Engineer: The target is a SET domain-containing protein from Brevibacillus, and the binder is an antibody Fv, a heavy-chain and a light-chain variable domain. Residues are numbered straight along each chain.
Target: MLRIEYIEGKGRGVIAAKNIKQGTIIERSPVIVIPQNEIPYIFNTVLINYSFSWGSNETAIALGCGSLYNHSYHPNATYYTRIDDMCIVFQALENIQAGQEITIDYGWHPNAFVWE
Starting binder: VH: DVQLQESGPSLVKPSQTLSLTCSVTGDSVSSGSWSWIRKFPGNRLEYMGYVIPKAGIYYNPSLKSRISITRDTSKNQYYLDLNSVTTEDTATYYCANLALDYWGQGTLVTVSA VL: DIVLTQSPATLSVTPGNSVSLSCRASQSVDILVHWYQQKSHESPRLLIKYASTRESGIPSRFSGSGSGTDFTLSINSVETEDFGMYFCQQASSYPMTFGGGTKLEIK

Computed backbone of the complex, before any changes:
Amino acid sequence: MLRIEYIEGKGRGVIAAKNIKQGTIIERSPVIVIPQNEIPYIFNTVLINYSFSWGSNETAIALGCGSLYNHSYHPNATYYTRIDDMCIVFQALENIQAGQEITIDYGWHPNAFVWE
Amino acid sequence: DVQLQESGPSLVKPSQTLSLTCSVTGDSVSSGSWSWIRKFPGNRLEYMGYVIPKAGIYYNPSLKSRISITRDTSKNQYYLDLNSVTTEDTATYYCANLALDYWGQGTLVTVSA
Amino acid sequence: DIVLTQSPATLSVTPGNSVSLSCRASQSVDILVHWYQQKSHESPRLLIKYASTRESGIPSRFSGSGSGTDFTLSINSVETEDFGMYFCQQASSYPMTFGGGTKLEIK
Repeated sequence: MLRIEYIEGKGRGVIAAKNIKQGTIIERSPVIVIPQNEIPYIFNTVLINYSFSWGSNETAIALGCGSLYNHSYHPNATYYTRIDDMCIVFQALENIQAGQEITIDYGWHPNAFVWE
Repeated sequence: DVQLQESGPSLVKPSQTLSLTCSVTGDSVSSGSWSWIRKFPGNRLEYMGYVIPKAGIYYNPSLKSRISITRDTSKNQYYLDLNSVTTEDTATYYCANLALDYWGQGTLVTVSA
Repeated sequence: DIVLTQSPATLSVTPGNSVSLSCRASQSVDILVHWYQQKSHESPRLLIKYASTRESGIPSRFSGSGSGTDFTLSINSVETEDFGMYFCQQASSYPMTFGGGTKLEIK
């Protein structure tokens, strides 16, 4: 069970409403896919900033809590796309206690940028 | 109030990698969408690429094998790497948000032996 | 790639007069055209988005029109601060492209 809360300095975030065991599928979020030719129409809207990349050239808005998880470089959850199922799956990387924010890595890590 | 500022070398030798930093204040790099644009001598503008928060990256096909756009949310910065530069990469480089309503001041990078 | 052809390349005008700047796309871009002003030693400044929507803080003497392939930026009663370069940009197809610009200068 999840709840959405305002988190100072981060906007809305997703909070665990109960303890979640490592490896649990937290959410299977259905998506609304935005075709490549429609993406430019959302560049100047808030939607682009809630979007996931989808396939080779599309973007997607995740329903449920899917587009609301905040970033952390030390996340307690991960996500992956299921193109054929039209969903994004969120899965616990570790035990998450009730009341903790659930975070994902948006795909960029500072240490991954350091080449030397 | 969102502000963007480019930094990096003004001179790069041919065949090297051009690396630029965009420092962002007044907004979070992790929650925004960001781009790089360059202006060649002769007033020709080129859209180089953009990133969105959740893993989406677009690169101009003319640069696809040479360009990389990355970010470091702990420093609130994002970066441009352009590999294997030639004198034809001499330009003023701008960072900007995806909507192009906020721009950095621009930085001239000269590629010369 | 979609080519944007701006005309004229240079437009000389006496302050107080009105001008129109043309941007023509090589194929339809619907309303996904934006206009920018760039003065010497400055960064581009967004004026008009989506062909006709004026960006916040832009004076009402600037207006945009058009759809499909033909677009116009109009400046009513040009002021001395308006001289500089004007670029159109299409966002309809990747790669997004810019026009070659129109230089607005004092007559």
How does the starting design sit?

Analyst: Everything here, structures and better-or-worse calls alike, comes from computation; no experiment has checked any of it. In the model, heavy-chain CDR-H2 does much of the work. Its Tyr50 and Ile52 pack on target Phe43 and Ile48, Pro53 and Lys54 lie near target Asn49, Phe52 and Tyr106, and Ile57 reaches target Trp108. In CDR-H1, Ser33 hydrogen-bonds to target Asn49, and in CDR-H3, Leu98 covers target Phe43 and Ile48. The light chain adds Leu32 on target Pro40 and Tyr41, Tyr50 on target Asn44, and Met96 on target Phe43.

Engineer: Start with heavy-chain P53G, in CDR-H2. Is it harmful or helpful to the complex with the target?

Analyst: Harmful, and the predicted loss is large, so the starting design stays the working design. Pro53 packs against target Asn49 and Tyr106; Gly53 only grazes that area. Lys54 next door also loses its backbone pairing with target Ser53, though it gains a hydrogen bond to Tyr106. A likely reason is that glycine has no side chain to fill the space and makes the loop more flexible.

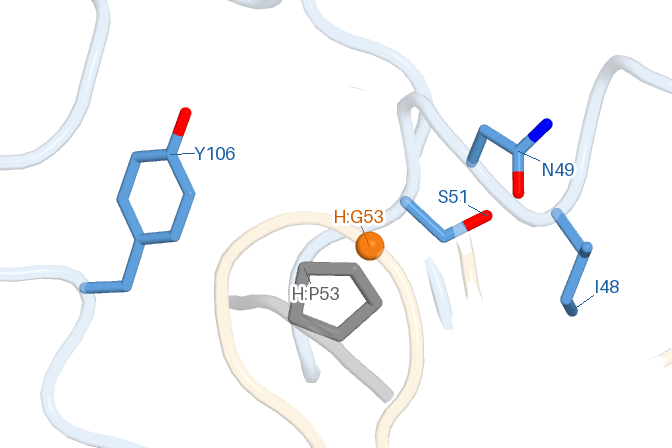
Heavy-chain P53G near target Ile48, Asn49, Ser51 and Tyr106, with the old side chain gray, the new one orange and the target's residues blue. Throughout, dashed lines are the polar contacts of just the one model drawn; the text goes by what most predictions agree on, which may be fewer bonds.

Engineer: Next, light-chain Y50N, in CDR-L2. Is that variant going to bind the target worse?

Analyst: Yes, worse, according to the prediction, so it is dropped. Tyr50 packs on target Asn44, whereas Asn50 makes only slight contact with it. Asparagine is smaller and has no aromatic ring, which probably leaves less surface in contact.

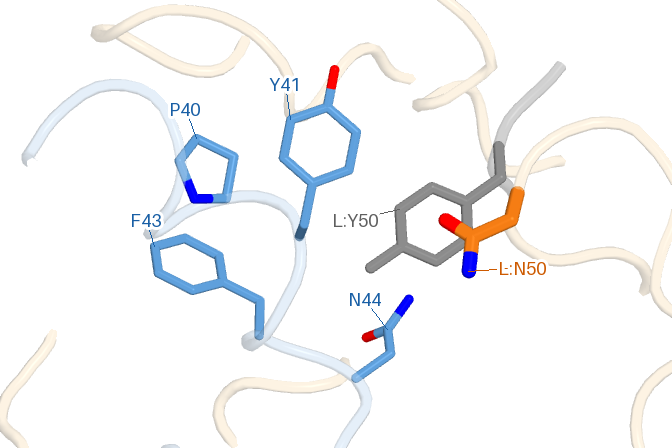
Light-chain Y50N near target Pro40, Tyr41, Phe43 and Asn44.

Engineer: Back to CDR-H2, with heavy-chain K54I. What does it do to binding?

Analyst: It weakens predicted binding, and the working design is unchanged. Ile54 keeps the backbone pairing with target Ser53 and the packing on Phe52 and Tyr106. It swaps contact with target Ser51 for contact with Tyr79, and neighboring Ala55 gains a backbone hydrogen bond to Ser53. With so much contact retained, the likelier cost is the lysine's charge and polarity.

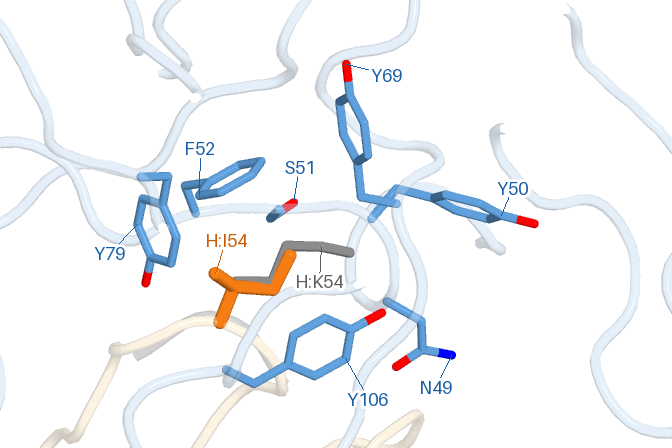
Heavy-chain K54I near target Asn49, Tyr50, Ser51, Phe52, Tyr69, Tyr79 and Tyr106.

Engineer: Now light-chain Y94N, in CDR-L3. Is it an upgrade over the working design for binding?

Analyst: Yes, it's a predicted upgrade, and Asn94 is carried forward. Tyr94 only brushes target Gln36, Ile39 and Phe43. Asn94 is no more engaged, lightly meeting target Trp115 and Glu116 instead. Elsewhere, heavy-chain Tyr58 now packs on Glu116. That may help, but such small changes don't fully account for the gain.

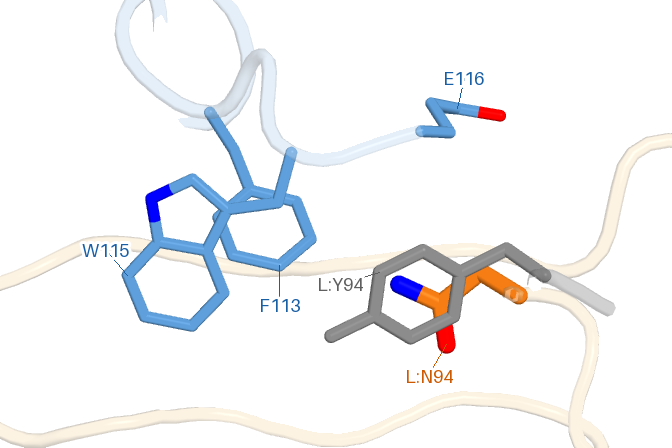
Light-chain Y94N near target Phe113, Trp115 and Glu116, with the old binder laid onto the new pose.

Engineer: The next round pairs two heavy-chain substitutions, S30P in CDR-H1 + K54Y in CDR-H2. True or false: this variant would outperform the working design in binding the target?

Analyst: False; it is predicted to underperform by a wide margin, and both changes are dropped. Pro30 actually gains packing, on target His71, Tyr73 and Tyr106. Tyr54 also touches plenty, including target Phe52, Tyr79 and Tyr106, but it lacks the hydrogen bond that Lys54's side chain now makes to the backbone of target Asn49. Pro53 loses its packing on Tyr106 as well. Losing the lysine may be part of the problem, but this round can't divide the blame.

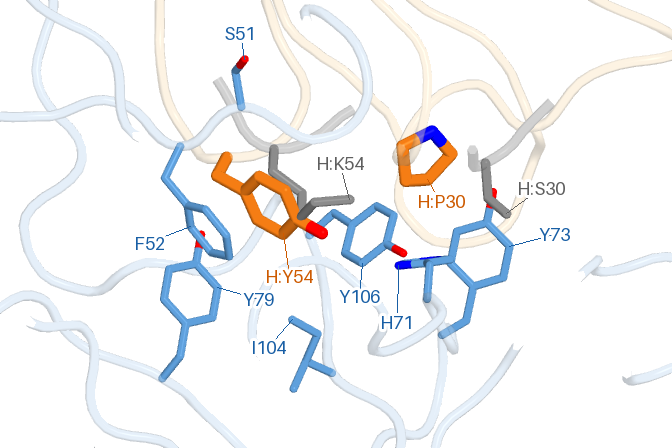
Heavy-chain S30P + K54Y near target Ser51, Phe52, His71, Tyr73, Tyr79, Ile104 and Tyr106.

Engineer: What about heavy-chain V51I, also in CDR-H2? Does it reduce how well the binder holds onto the target?

Analyst: No, the predicted hold is essentially unaffected, and the working design keeps Val51. Valine packs on target Trp108, and isoleucine touches it more lightly. Both are greasy side chains of similar size, which fits so small an effect.

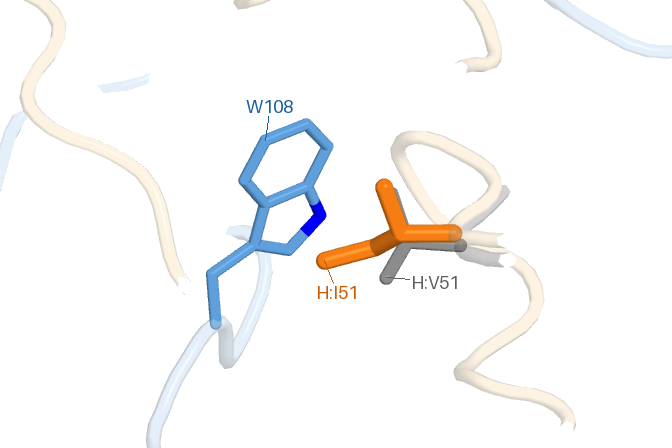
Heavy-chain V51I near target Trp108.

Engineer: Heavy-chain Y50D, at the start of CDR-H2: harmful or helpful to the complex?

Analyst: Harmful, by prediction, so Tyr50 stays. The tyrosine packs on target Phe43, while Asp50 hardly reaches it. Ile52 picks up some contact with Phe43, but heavy-chain Tyr58 loses Glu116, and heavy-chain Ala99 and light-chain Tyr50 each lose a hydrogen bond to target Asn44. A small, charged side chain is probably a poor partner for an aromatic ring like Phe43.

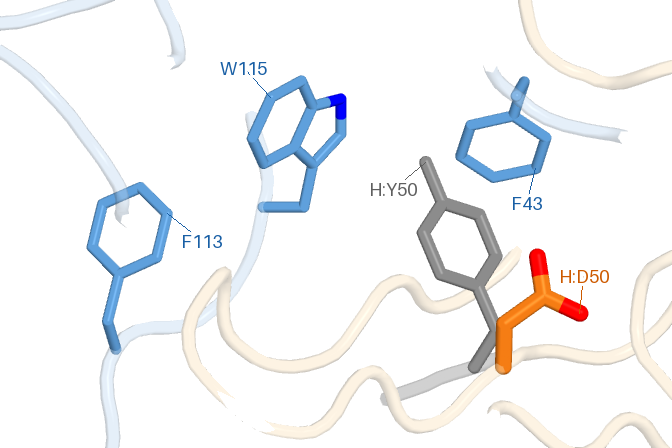
Heavy-chain Y50D near target Phe43, Phe113 and Trp115.

Engineer: Another heavy-chain pair: S33I in CDR-H1 + V51Y in CDR-H2. Is this variant going to bind the target worse?

Analyst: Yes, much worse, the model predicts, and neither change is kept. Ser33 makes two hydrogen bonds to target Asn49, one from its backbone and one from its side chain. Ile33 makes neither and packs on Phe43 and Ile48 instead, while Leu98 loses its own packing on those two residues. Tyr51 has no steady contact with the target, where Val51 packs on Trp108. Isoleucine cannot replace the serine's side-chain hydrogen bond, a plausible part of the loss, but the two substitutions were not separated.

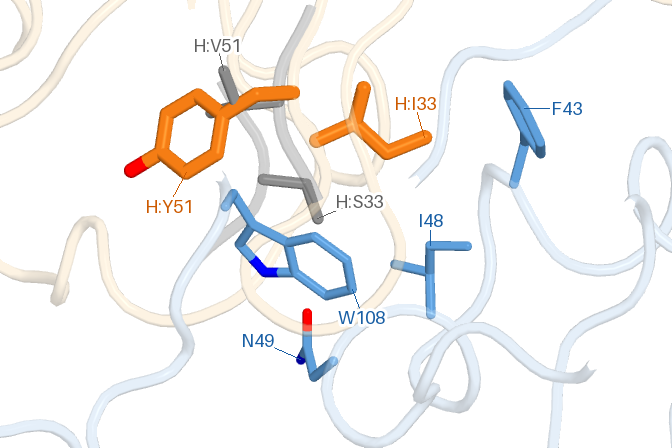
Heavy-chain S33I + V51Y near target Phe43, Ile48, Asn49 and Trp108.

Engineer: Position 54 again, this time heavy-chain K54S. What does it do to binding?

Analyst: It weakens it severely in the prediction, so Lys54 remains. Ser54 keeps the backbone pairing with target Ser53 and some packing on Phe52, but loses the side-chain hydrogen bond to Asn49's backbone and the packing on target Tyr50 and Tyr106. Serine is polar, but it is probably too short to do the lysine's job.

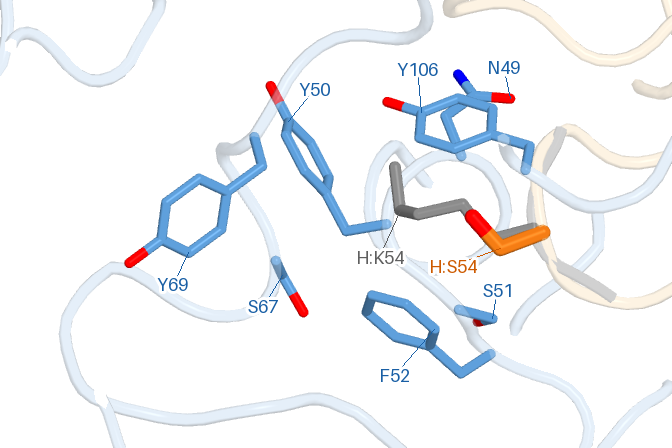
Heavy-chain K54S near target Asn49, Tyr50, Ser51, Phe52, Ser67, Tyr69 and Tyr106.

Engineer: Over to CDR-H3 and heavy-chain A99I. Is it an upgrade over the working design for binding?

Analyst: No, it's a sideways move on the predictions, and Ala99 stays. Both residues pack on target Asn44, though Ile99 loses a backbone hydrogen bond to it. Meanwhile, Ala55 gains a backbone pairing with target Ser51, and Ile57 packs on Ala112. The gains and losses may roughly cancel.

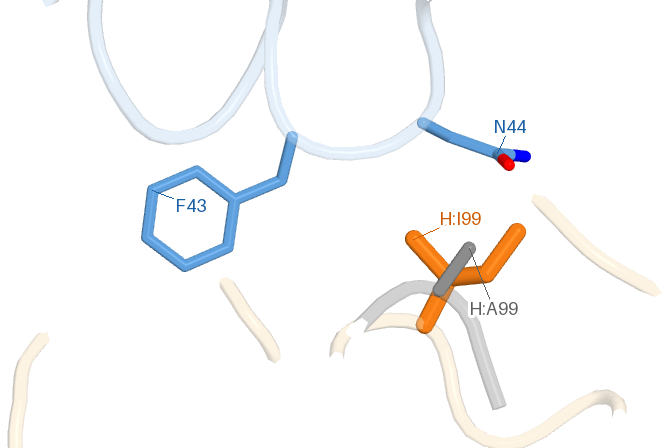
Heavy-chain A99I near target Phe43 and Asn44.

Engineer: Heavy-chain G32S, in CDR-H1. True or false: it would outperform the working design in binding the target?

Analyst: True; it is predicted to do better, and Ser32 joins the working design. The contacts don't really say why. Both glycine and serine barely meet target Asn49, and the only other change noted is heavy-chain Ala55 packing on target Ser51.

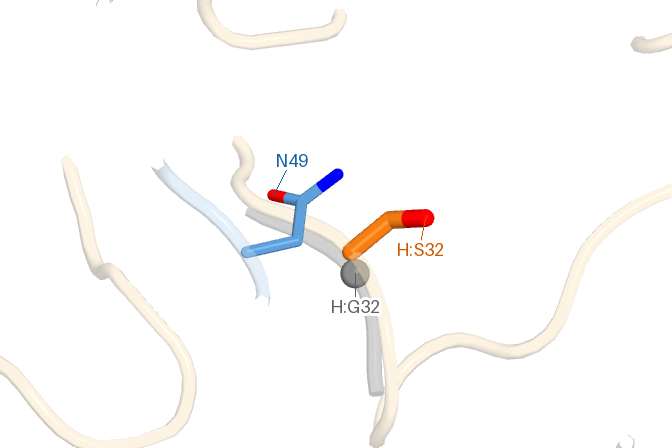
Heavy-chain G32S near target Asn49.

Engineer: Does heavy-chain K54V reduce how well the binder holds onto the target?

Analyst: Yes, the predicted hold is reduced, and the lysine stays. Val54 still packs on target Phe52 and Tyr106, but it loses contact with target Tyr50 and the backbone pairing with Ser53. Like isoleucine, valine is greasy and uncharged, so it probably cannot stand in for lysine's long, positively charged chain.

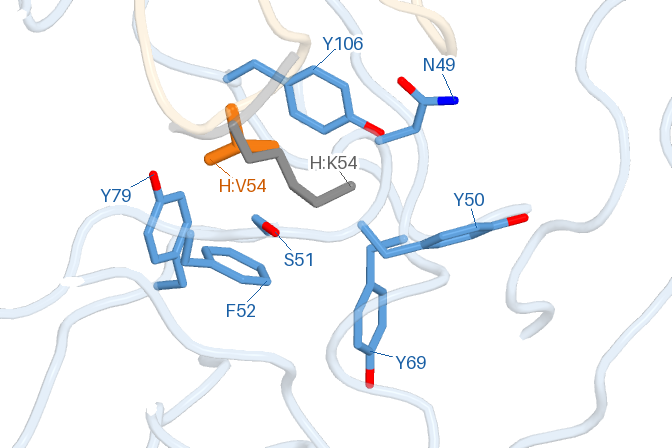
Heavy-chain K54V near target Asn49, Tyr50, Ser51, Phe52, Tyr69, Tyr79 and Tyr106.

Engineer: Now one substitution in each chain: heavy-chain S30K in CDR-H1 + light-chain S92T in CDR-L3. Harmful or helpful to the complex?

Analyst: Harmful, according to the prediction, so both are dropped. Ser30 packs on target Trp108. Lys30 keeps that contact and adds target Lys10, but this sets two positive charges close together, and their repulsion may explain some of the loss. On the light chain, serine and threonine alike only skim target Pro40. S92T's share remains unknown.

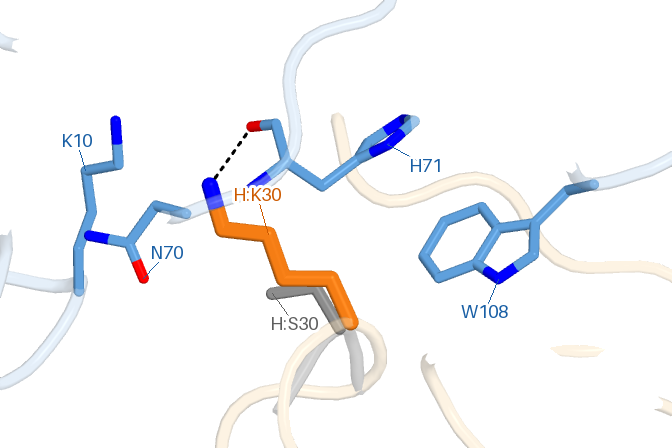
Heavy-chain S30K near target Lys10, Asn70, His71 and Trp108.

Engineer: Heavy-chain A55F, in CDR-H2. Is that variant going to bind the target worse?

Analyst: Yes, worse, by prediction, and Ala55 is kept. The alanine packs on target Ser51 and Phe52, and its backbone hydrogen-bonds to Trp115. Phe55 shifts to Ile39, Ser53 and Thr59 instead. Nearby, Ile57 loses backbone pairings with target Phe113 and Trp115, and Tyr58 loses its packing on Trp115. The phenylalanine is probably too bulky for the loop to keep its place.

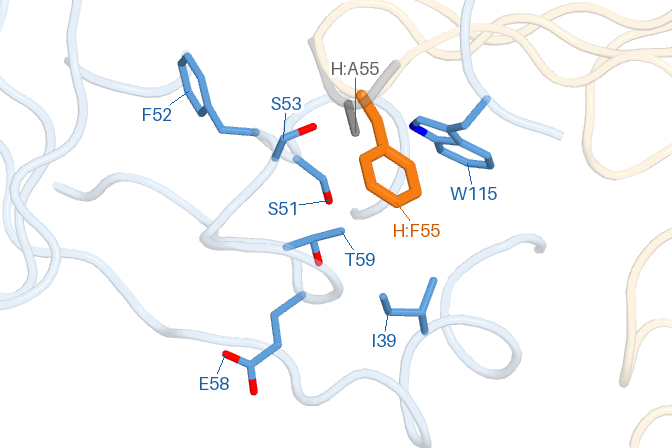
Heavy-chain A55F near target Ile39, Ser51, Phe52, Ser53, Glu58, Thr59 and Trp115.

Engineer: Same position, smaller residue: heavy-chain A55G, together with S28L in CDR-H1 of the same chain. What does S28L + A55G do to binding?

Analyst: Nothing notable; predicted binding holds steady, and the working design doesn't change. Leu28 packs on target Gly9 and Lys10, where Ser28 barely meets Gly9. Gly55 gives up alanine's packing on Ser51 and Phe52, and its backbone hydrogen bond moves from Trp115 to Ser53. A gain at 28 could be masking a loss at 55, but the pair alone can't show that.

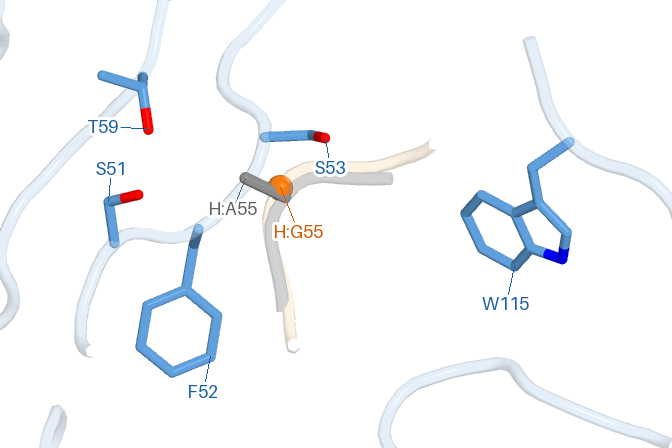
Heavy-chain A55G near target Ser51, Phe52, Ser53, Thr59 and Trp115.

Engineer: Keep heavy-chain S28L, but leave Ala55 alone and add light-chain S92M in CDR-L3. Is S28L + S92M an upgrade over the working design for binding?

Analyst: Yes, it's an upgrade in the predictions, and both substitutions are carried forward. Leu28 again packs on target Gly9 and Lys10, probably because its larger greasy side chain offers more surface than serine. Met92 still makes only slight contact, with target Pro40 and Tyr41. The credit belongs to the pair, since neither was tried alone.

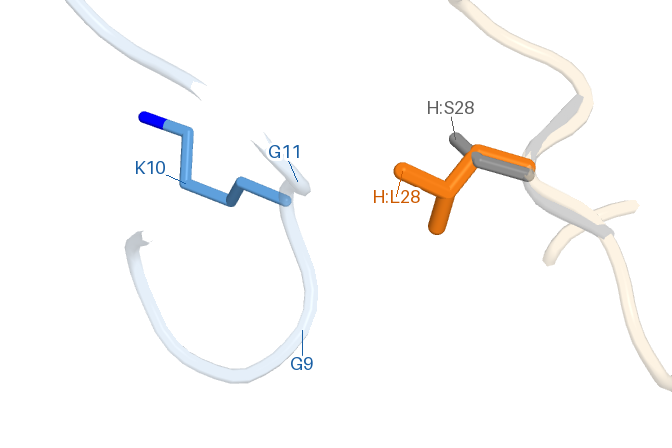
Heavy-chain S28L near target Gly9, Lys10 and Gly11.

Engineer: Heavy-chain Y50F removes only the tyrosine's hydroxyl. True or false: it would outperform the working design in binding the target?

Analyst: False; it is predicted to fall far short, so Tyr50 stays. Phe50 still packs on target Phe43, and heavy-chain Lys64 even gains a salt bridge with Glu116. However, Lys54 loses its backbone pairing with target Ser53, and Ala55 loses its packing on Ser51 and Phe52. The hydroxyl seems to matter, but no direct contact from it explains so large a drop.

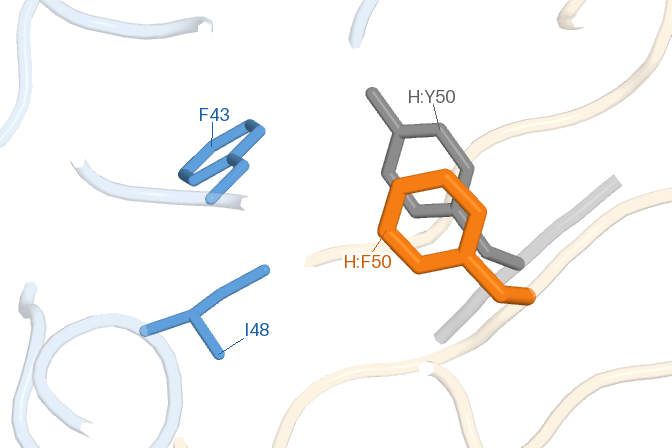
Heavy-chain Y50F near target Phe43 and Ile48.

Engineer: And heavy-chain Y50Q + G56D, both in CDR-H2? Does the pair reduce how well the binder holds onto the target?

Analyst: Yes, the predicted hold is greatly reduced, and neither is kept. Gln50 still packs on target Phe43, but without an aromatic ring. Gly56 barely touches Phe113 and Trp115, while Asp56 makes a backbone hydrogen bond to Ser53. Lys54 and light-chain Met92 gain contacts too, yet Ala55 loses its packing on Ser51 and Phe52 and its hydrogen bond to Trp115. Losing Tyr50 is a likely contributor, but G56D's part is not isolated.

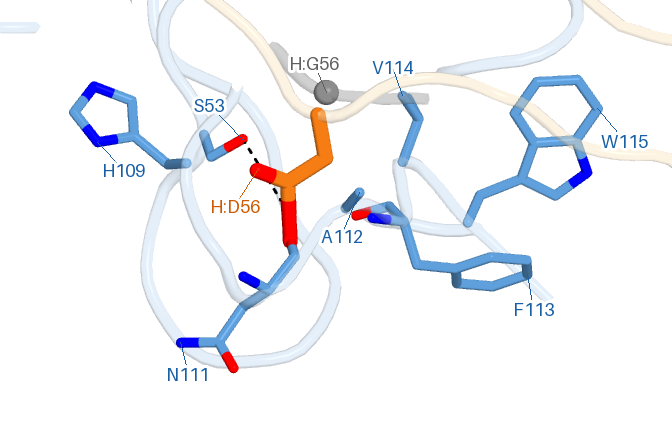
Heavy-chain G56D near target Ser53, His109, Asn111, Ala112, Phe113, Val114 and Trp115.

Engineer: So which design comes out on top?

Analyst: The one with heavy-chain S28L and G32S and light-chain S92M and Y94N. It is predicted to bind far better than the starting design, and its modelled interface is confident.
Final binder: VH: DVQLQESGPSLVKPSQTLSLTCSVTGDLVSSSSWSWIRKFPGNRLEYMGYVIPKAGIYYNPSLKSRISITRDTSKNQYYLDLNSVTTEDTATYYCANLALDYWGQGTLVTVSA VL: DIVLTQSPATLSVTPGNSVSLSCRASQSVDILVHWYQQKSHESPRLLIKYASTRESGIPSRFSGSGSGTDFTLSINSVETEDFGMYFCQQAMSNPMTFGGGTKLEIK

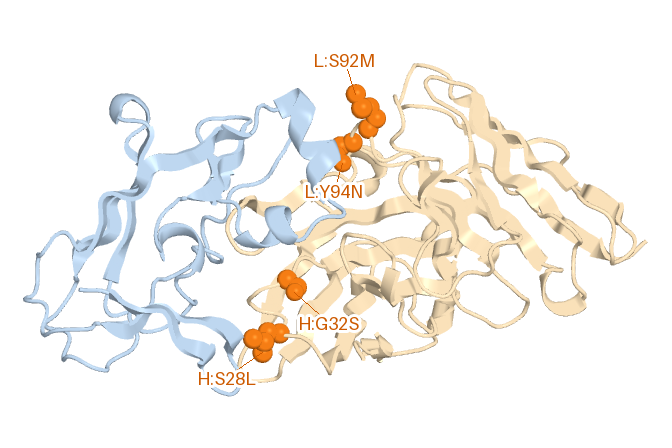
The whole final complex, with the target pale blue, the binder pale orange, and the side chains that differ from the start shown as orange spheres.

Engineer: What does this target want from a binder?

Analyst: The predictions favor a CDR-H2 that keeps its shape and its key side chains. Heavy-chain position 50 wants tyrosine: aspartate and phenylalanine each fare worse, as does glutamine alongside G56D. Packing on Phe43 is therefore not enough. Position 54 wants lysine, long and positively charged, since isoleucine, valine and serine all lose ground, as does tyrosine paired with S30P. Proline suits position 53 better than glycine. Position 55 should stay small: phenylalanine is worse, while glycine, tested only with S28L, is neutral.

Around that loop, light-chain Tyr50 is favored over asparagine beside target Asn44. Heavy-chain Ser33 looks worth keeping for its hydrogen bonds to Asn49, though it was only tested together with V51Y. A greasy residue at heavy-chain 28 appears to suit the surface by Gly9 and Lys10, with its credit shared with light-chain Met92. Heavy-chain Leu98 and light-chain Leu32 and Met96 cover Phe43, Ile48, Pro40 and Tyr41; they were never varied, so their importance is inferred from contacts alone.

What to avoid is a bulky side chain at 55, an acidic one at 50 and, more tentatively, a positive charge at heavy-chain 30, close to target Lys10. Extra contacts don't guarantee a better prediction, and some gains, such as G32S, remain unexplained.